A minibinder against a Gfo/Idh/MocA-like oxidoreductase domain

The target was a Gfo/Idh/MocA-like oxidoreductase N-terminal domain-containing protein from an unclassified Flavihumibacter, possibly just one domain of it.

Target sequence: MKNLLIGGLILGESPAGTSWKLDLQQHKDCIIRKIYTADPAAANSIRQAFPDAELVFEGNELLEDQEISLVLVVPPLPVQAPSIGKMLASGKHVRIV

Starting binder, 63 residues: MKYKKLSKEEDDAMWAFLLSLSKEHGGEIYFNKEQTNATEEQIEEFKKALESQGIKLHVVKVQ

The two are predicted to dock like this:
Amino acid sequence: MKNLLIGGLILGESPAGTSWKLDLQQHKDCIIRKIYTADPAAANSIRQAFPDAELVFEGNELLEDQEISLVLVVPPLPVQAPSIGKMLASGKHVRIV
Amino acid sequence: MKYKKLSKEEDDAMWAFLLSLSKEHGGEIYFNKEQTNATEEQIEEFKKALESQGIKLHVVKVQ
Repeated sequence: MKNLLIGGLILGESPAGTSWKLDLQQHKDCIIRKIYTADPAAANSIRQAFPDAELVFEGNELLEDQEISLVLVVPPLPVQAPSIGKMLASGKHVRIV
Repeated sequence: MKYKKLSKEEDDAMWAFLLSLSKEHGGEIYFNKEQTNATEEQIEEFKKALESQGIKLHVVKVQ
């Protein structure tokens, strides 16, 4: 069944572990549409892990997507990323993994 | 408010998704009260379920 939720993912500079990745790749209720990273060098590995997601390098591109209702943050939140307050103000729930 | 509230089905899926991630990760949820159709009673039940799994739920009303 297609997912009803469209999400965004914010990756920290050195996210711990990989278990969150497997959960997101296998979860059927939420599709990750956009992924923000502060580290452009991680782009190829992110595209391999989430081939259907759009990789963005400006956090506002993620927040301005009106179909994204949830932002997942793999800590630490990068300094360049939007604040949690901005994520909430853009109409989204926030999950810090 | 500029952003559309979730439908009942989307709300239910959001609860299920957030609970499914809590099994192995811990962490925190900042729940946007402006986006849900849930009552305060429903939110409290959800909070208890998350806290039993070690997840802190912050219910936030955006100004």

The site centred on the target's last strand, His93 to Ile96, which paired with the binder's first strand. On one side, target Leu5, His27, Cys30, Leu70 and Leu72 received the binder's first helix; on the other lay target Ile84 and Leu88. All structures and changes in binding described here were computed, not measured. The starting binder served as the first lead.

(1) This variant had isoleucine in place of Leu21, serine in place of Gly27, valine in place of Phe31 and lysine in place of Gln35. Leu21 had touched target Leu24, Gly27 had grazed Arg95 and Ile96, and Phe31 and Gln35 had met His93, the latter also Gly91. Predicted binding stayed about where it was. Ile21 shifted to target Arg95 and Val31 kept His93, while Lys35 lost it, so gains and losses may have cancelled.

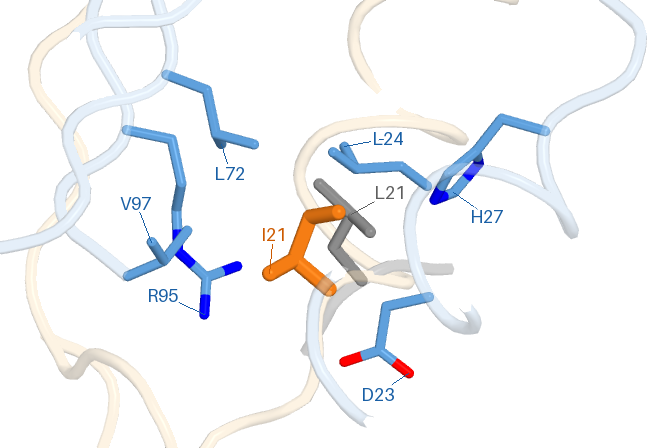
Isoleucine in place of Leu21 near target Leu24 and Arg95, with the old side chain gray, the new one orange and target residues blue. In every panel, a dashed line is a polar contact in that particular model; the text counts only contacts that most of the models share.

(2) Lysine went in place of Glu28, a strand residue that lay against target Ile96 and shared backbone hydrogen bonds with it. The reading was a large loss in predicted affinity. No reliable bound arrangement emerged. A positive charge near target Arg95 may have been unfavorable, though the contacts did not establish this.

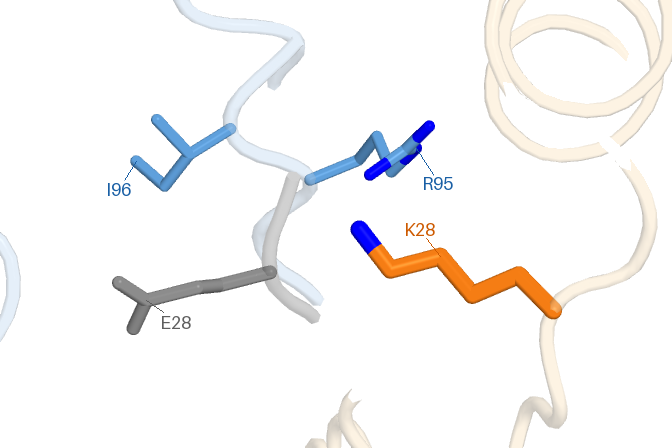
Lysine in place of Glu28, overlaid on the lead's pose, with target Arg95 and Ile96.

(3) Leucine went in place of Gly26, whose loop backbone hydrogen-bonded to target Arg95. Computed against the current lead, the outcome was flat. Leu26 lost that bond, but binder Ser22 and His25 formed their own to Arg95, perhaps compensating.

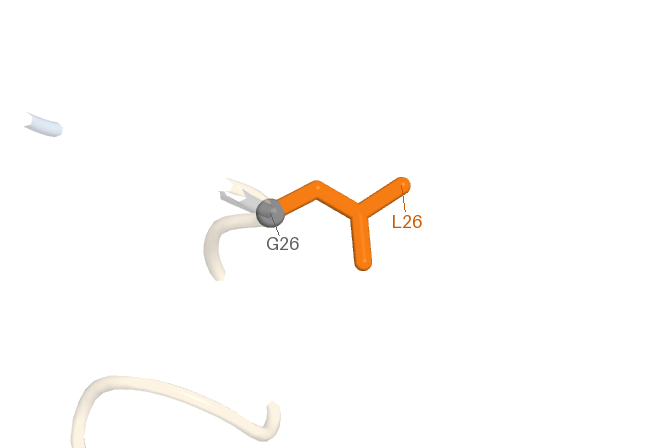
Leucine in place of Gly26, with no target residue near enough to draw.

(4) The edits were isoleucine in place of Phe17, histidine in place of Asn32, tyrosine in place of Gln35 and asparagine in place of Val60. Phe17 had filled the target patch around Leu5 and Leu70, while the others had contacted Leu88, Gly91 or His93. Predicted binding became far worse, and the binder could not be placed with confidence. Lost nonpolar contact at 17 and 60 was a plausible cause, but no edit was isolated.

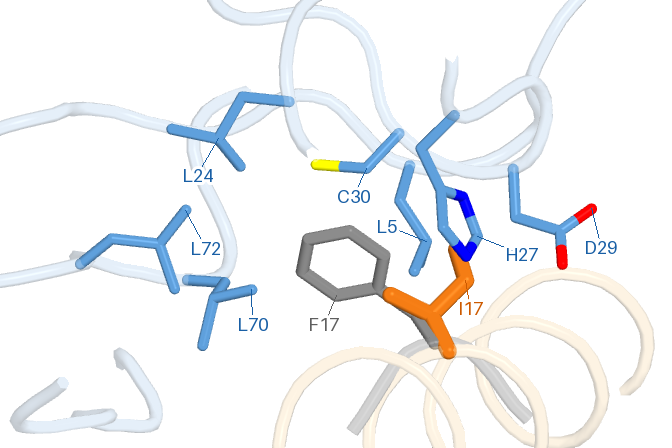
Isoleucine in place of Phe17, overlaid on the lead's pose, with target Leu5, Cys30, Leu70 and Leu72.

(5) Asparagine went in place of Phe31, a strand residue resting on target His93. The prediction pointed to a loss in affinity. Asn31 hydrogen-bonded to His93, but binder Ala13 and Met14 lost helix contacts. Since valine had been tolerated among other edits, nonpolar character probably mattered more than the ring.

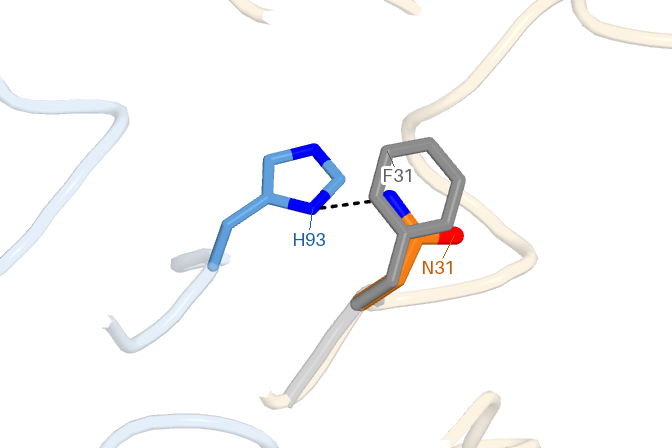
Asparagine in place of Phe31 beside target His93.

(6) This variant had tyrosine in place of both Phe17 and Glu28, aspartate in place of Leu18 and valine in place of Ser20. Phe17 had occupied the target's leucine patch, Glu28 had paired with Ile96, Leu18 had touched Arg95, and Ser20 had hydrogen-bonded to His27. The computed outcome was strongly negative, with no dependable complex. A hydroxyl and a charge near nonpolar surface may have contributed.

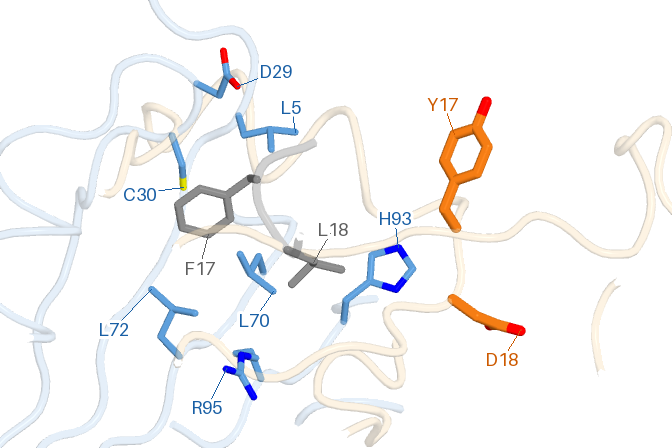
Tyrosine in place of Phe17 and aspartate in place of Leu18, overlaid on the lead's pose, near target Leu70, Leu72 and Arg95.

(7) Valine went in place of Ile29, a strand residue lying against target Arg95. Predicted binding was essentially unchanged. The shorter side chain only brushed Val94 and Arg95, suggesting that the lost contact had contributed little.

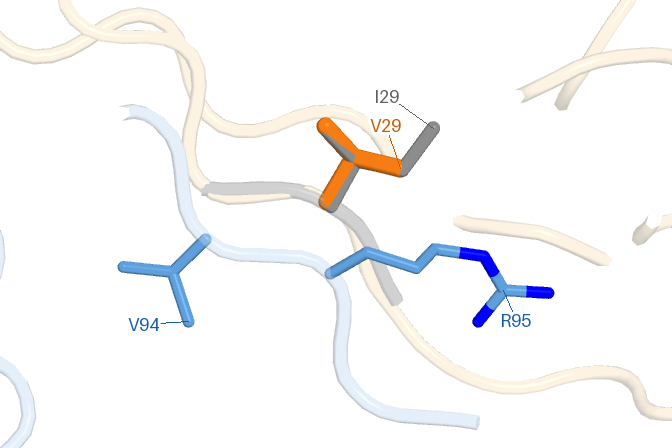
Valine in place of Ile29 near target Val94 and Arg95.

(8) The edits were alanine in place of Leu6, aspartate in place of Glu9, tyrosine in place of Met14 and glutamine in place of Gly27. Helix residue Met14 had nestled among target Leu5, Ser69, Leu70 and His93; the others had made only glancing contact. The reading was a large drop in predicted affinity, without a trustworthy pose. A rigid ring may not have fitted the methionine's space, although the other edits could also have been responsible.

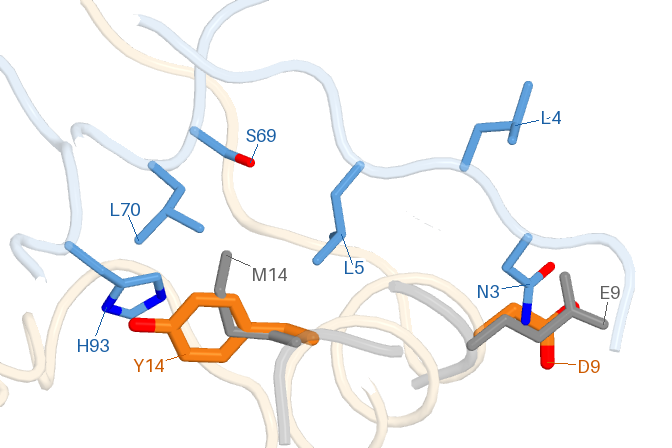
Tyrosine in place of Met14 and aspartate in place of Glu9, with target Leu4, Leu5, Leu70 and His93.

(9) Proline went in place of Val62, a loop residue touching target Leu88 and Ala89. Computed against the current lead, the outcome was positive, and this variant became the lead. Pro62 retained only Leu88, so added contact did not explain the gain; proline may have stiffened the binder's tail.

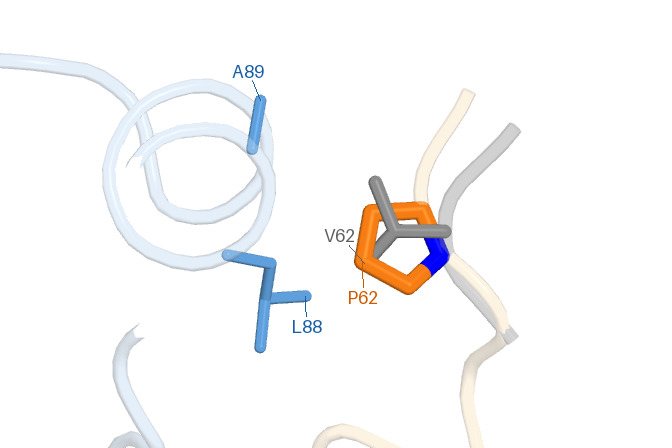
Proline in place of Val62 near target Leu88 and Ala89.

(10) This variant had leucine in place of Phe17, aspartate in place of Leu21, threonine in place of Gly26 and phenylalanine in place of Asn32. Phe17 had covered target Leu5, Cys30 and Leu70; Leu21 had grazed Arg95; Gly26 had hydrogen-bonded to Arg95, and Asn32 to Leu88, Lys92 and His93. Predicted binding fell sharply, and the pose became uncertain. Possible causes included a smaller side chain at 17 and the loss of a hydrogen-bonding one at 32.

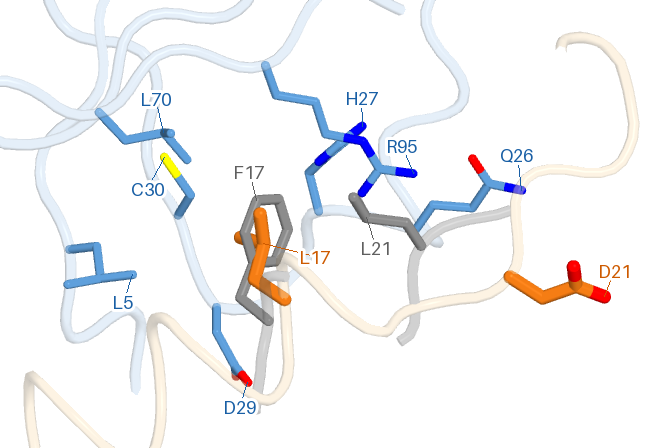
Leucine in place of Phe17 and aspartate in place of Leu21, with target Leu5, His27, Leu70 and Arg95.

(11) The edits were arginine in place of Lys4, isoleucine in place of Ala13, phenylalanine in place of Leu21 and lysine in place of Glu28. The old residues had respectively bonded to target Gln66, touched Leu4 and Leu5, grazed Arg95, and paired with Ile96. The prediction indicated weaker affinity. Phe21 reached target Asp23, Leu24 and His27, but Arg4 lost the Gln66 bond and Ile13 traded both leucines for Asn3. Lys28, unfavorable alone, was also suspect, although here it kept the strand pairing.

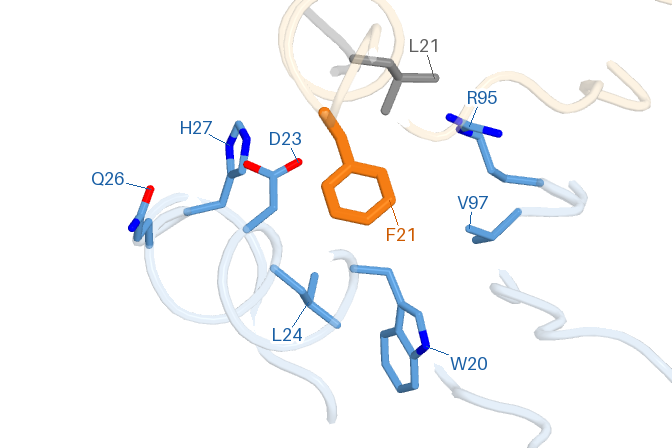
Phenylalanine in place of Leu21 near target Asp23, Leu24 and His27.

(12) Proline went in place of Gly26, the loop residue bonded through its backbone to target Arg95. The computed outcome was negative. That bond survived and nearby contacts increased, leaving the loss unexplained by contacts. As leucine had been tolerated, proline's backbone restriction was a possible cause.

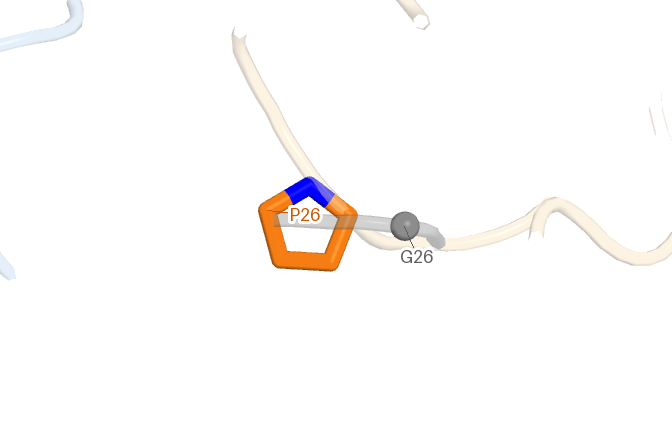
Proline in place of Gly26, with no target residue within drawing range.

(13) This variant had phenylalanine in place of Leu6, tryptophan in place of Phe17, leucine in place of Ile29 and serine in place of Ile55. Leu6 had brushed target Ser69 and His93, Phe17 had sat in the leucine patch, and the isoleucines had met Arg95, Ile55 only faintly. Predicted binding became much worse. Trp17 hydrogen-bonded to target His27 but left Leu5, and binder Met14 lost Ser69 and Leu70. The larger rings may have displaced the helix.

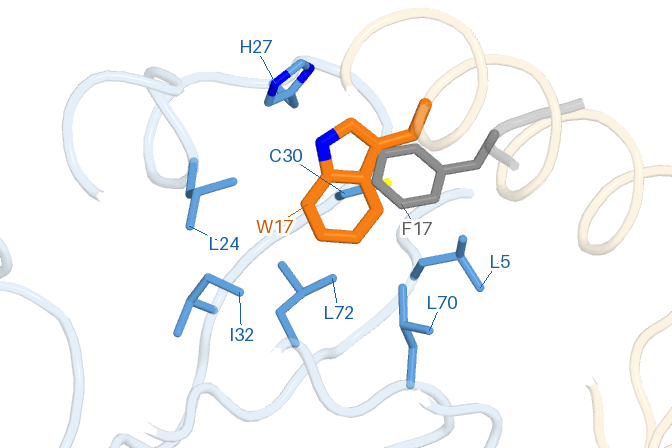
Tryptophan in place of Phe17 among target Leu5, His27, Cys30, Leu70 and Leu72.

(14) The edits were arginine in place of Lys4, phenylalanine in place of both Leu21 and His25, and histidine in place of Asn32. Lys4 had bonded to target Gln66, Leu21 had grazed Arg95, His25 had touched Val97, and Asn32 had engaged Leu88, Lys92 and His93. The reading was a gain in predicted affinity, and all four edits entered the lead. Arg4 formed a salt bridge with target Glu67. Phe21 settled among target Asp23, Leu24, His27, Leu72, Arg95 and Val97, and Phe25 covered Ser19 and Trp20. His32 kept hydrogen bonds to Leu88 and His93 and added contact with Gly91. Broader nonpolar burial and charge pairing probably helped, but no single edit could be credited.

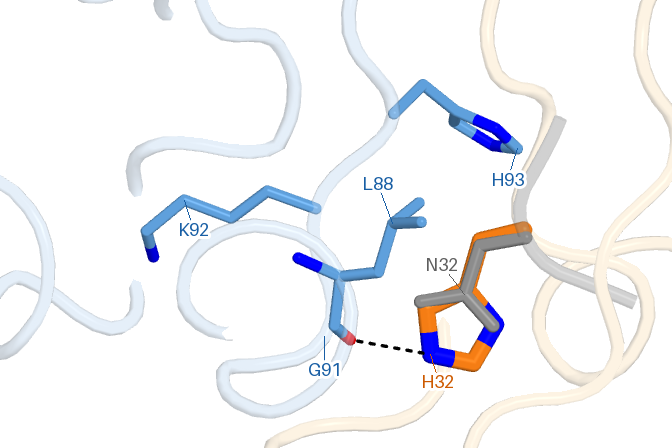
Histidine in place of Asn32 with target Leu88, Gly91, Lys92 and His93.

(15) Leucine went in place of Met14, which contacted target Leu5, Ser69, Leu70 and His93. Computed against the current lead, the outcome was negative. Leu14 missed Ser69, and binder Ala13 lost Leu5. Methionine's long, flexible side chain probably fitted better than a branched one.

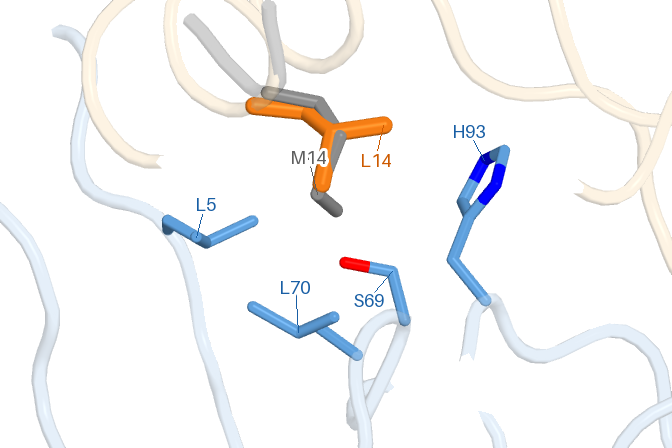
Leucine in place of Met14 among target Leu5, Ser69, Leu70 and His93.

(16) This variant had tyrosine in place of both Arg4 and Glu28, histidine in place of Leu6 and lysine in place of Leu18. Arg4 had bonded to target Gln66 and Glu67, Glu28 had paired with Ile96, Leu6 had touched Ser69, and Leu18 had grazed Leu70 and Arg95. Predicted binding deteriorated greatly, with no credible placement. Removing the salt bridge and putting lysine near Arg95 may both have hurt.

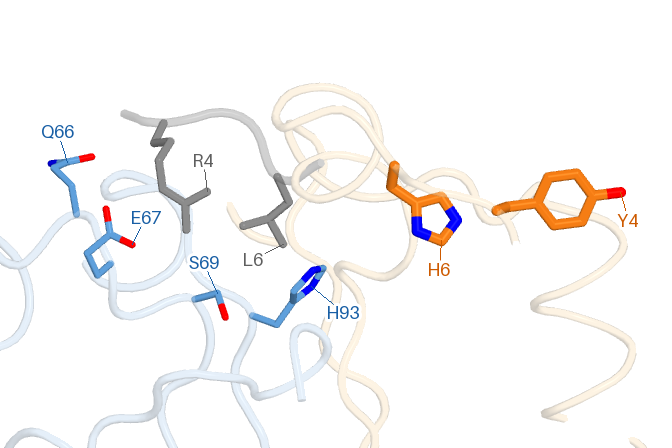
Tyrosine in place of Arg4 and histidine in place of Leu6, overlaid on the lead's pose, with target Gln66, Glu67 and Ser69.

(17) The edits were phenylalanine in place of Arg4, alanine in place of Leu6, glutamine in place of Met14 and tyrosine in place of Ile55. The old residues had respectively paired with target Glu67, touched Ser69, lain between Leu5 and His93, and brushed Arg95. The prediction was a large loss in affinity, and no reliable complex formed. The missing charge at 4 and a polar amide at 14 were plausible, inseparable causes.

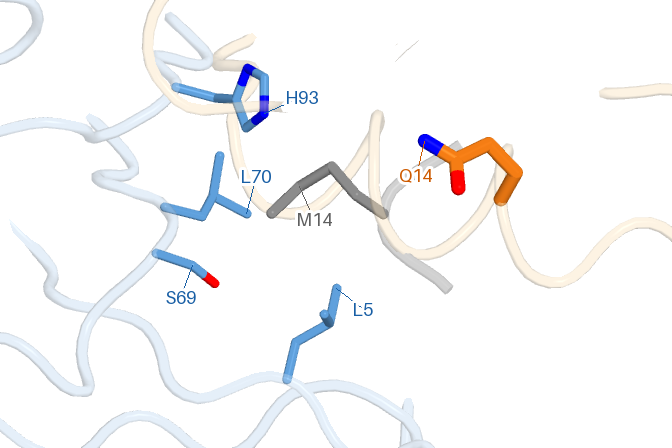
Glutamine in place of Met14, overlaid on the lead's pose, with target Leu5, Ser69, Leu70 and His93.

The best design was variant 14, carrying Arg4, Phe21, Phe25, His32 and Pro62. It had a confidently modelled interface and was predicted to bind far better than the start.

Final sequence: MKYRKLSKEEDDAMWAFLLSFSKEFGGEIYFHKEQTNATEEQIEEFKKALESQGIKLHVVKPQ

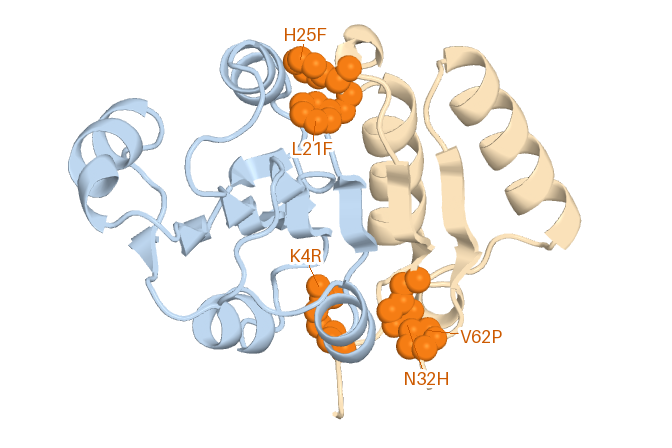
The final complex, with the target pale blue, the binder pale orange and side chains differing from the start as orange spheres.

The predictions favored a binder strand paired with target Val94 and Ile96 through Tyr30 and Glu28, with a nonpolar residue at 31 against target His93. On the binder's helix, they favored flexible Met14 and aromatic Phe17 over target Leu5 and Leu70, although Phe17 was only ever replaced alongside other edits. At the edges, they favored Pro62 by target Leu88 and, as a set, a positive Arg4 by Glu67, phenylalanines at 21 and 25 along the Ser19 to Leu24 helix, and a hydrogen-bonding His32. Single edits argued against lysine at 28, asparagine at 31, proline at 26 and leucine at 14, whereas leucine at 26 and valine at 29 made little predicted difference.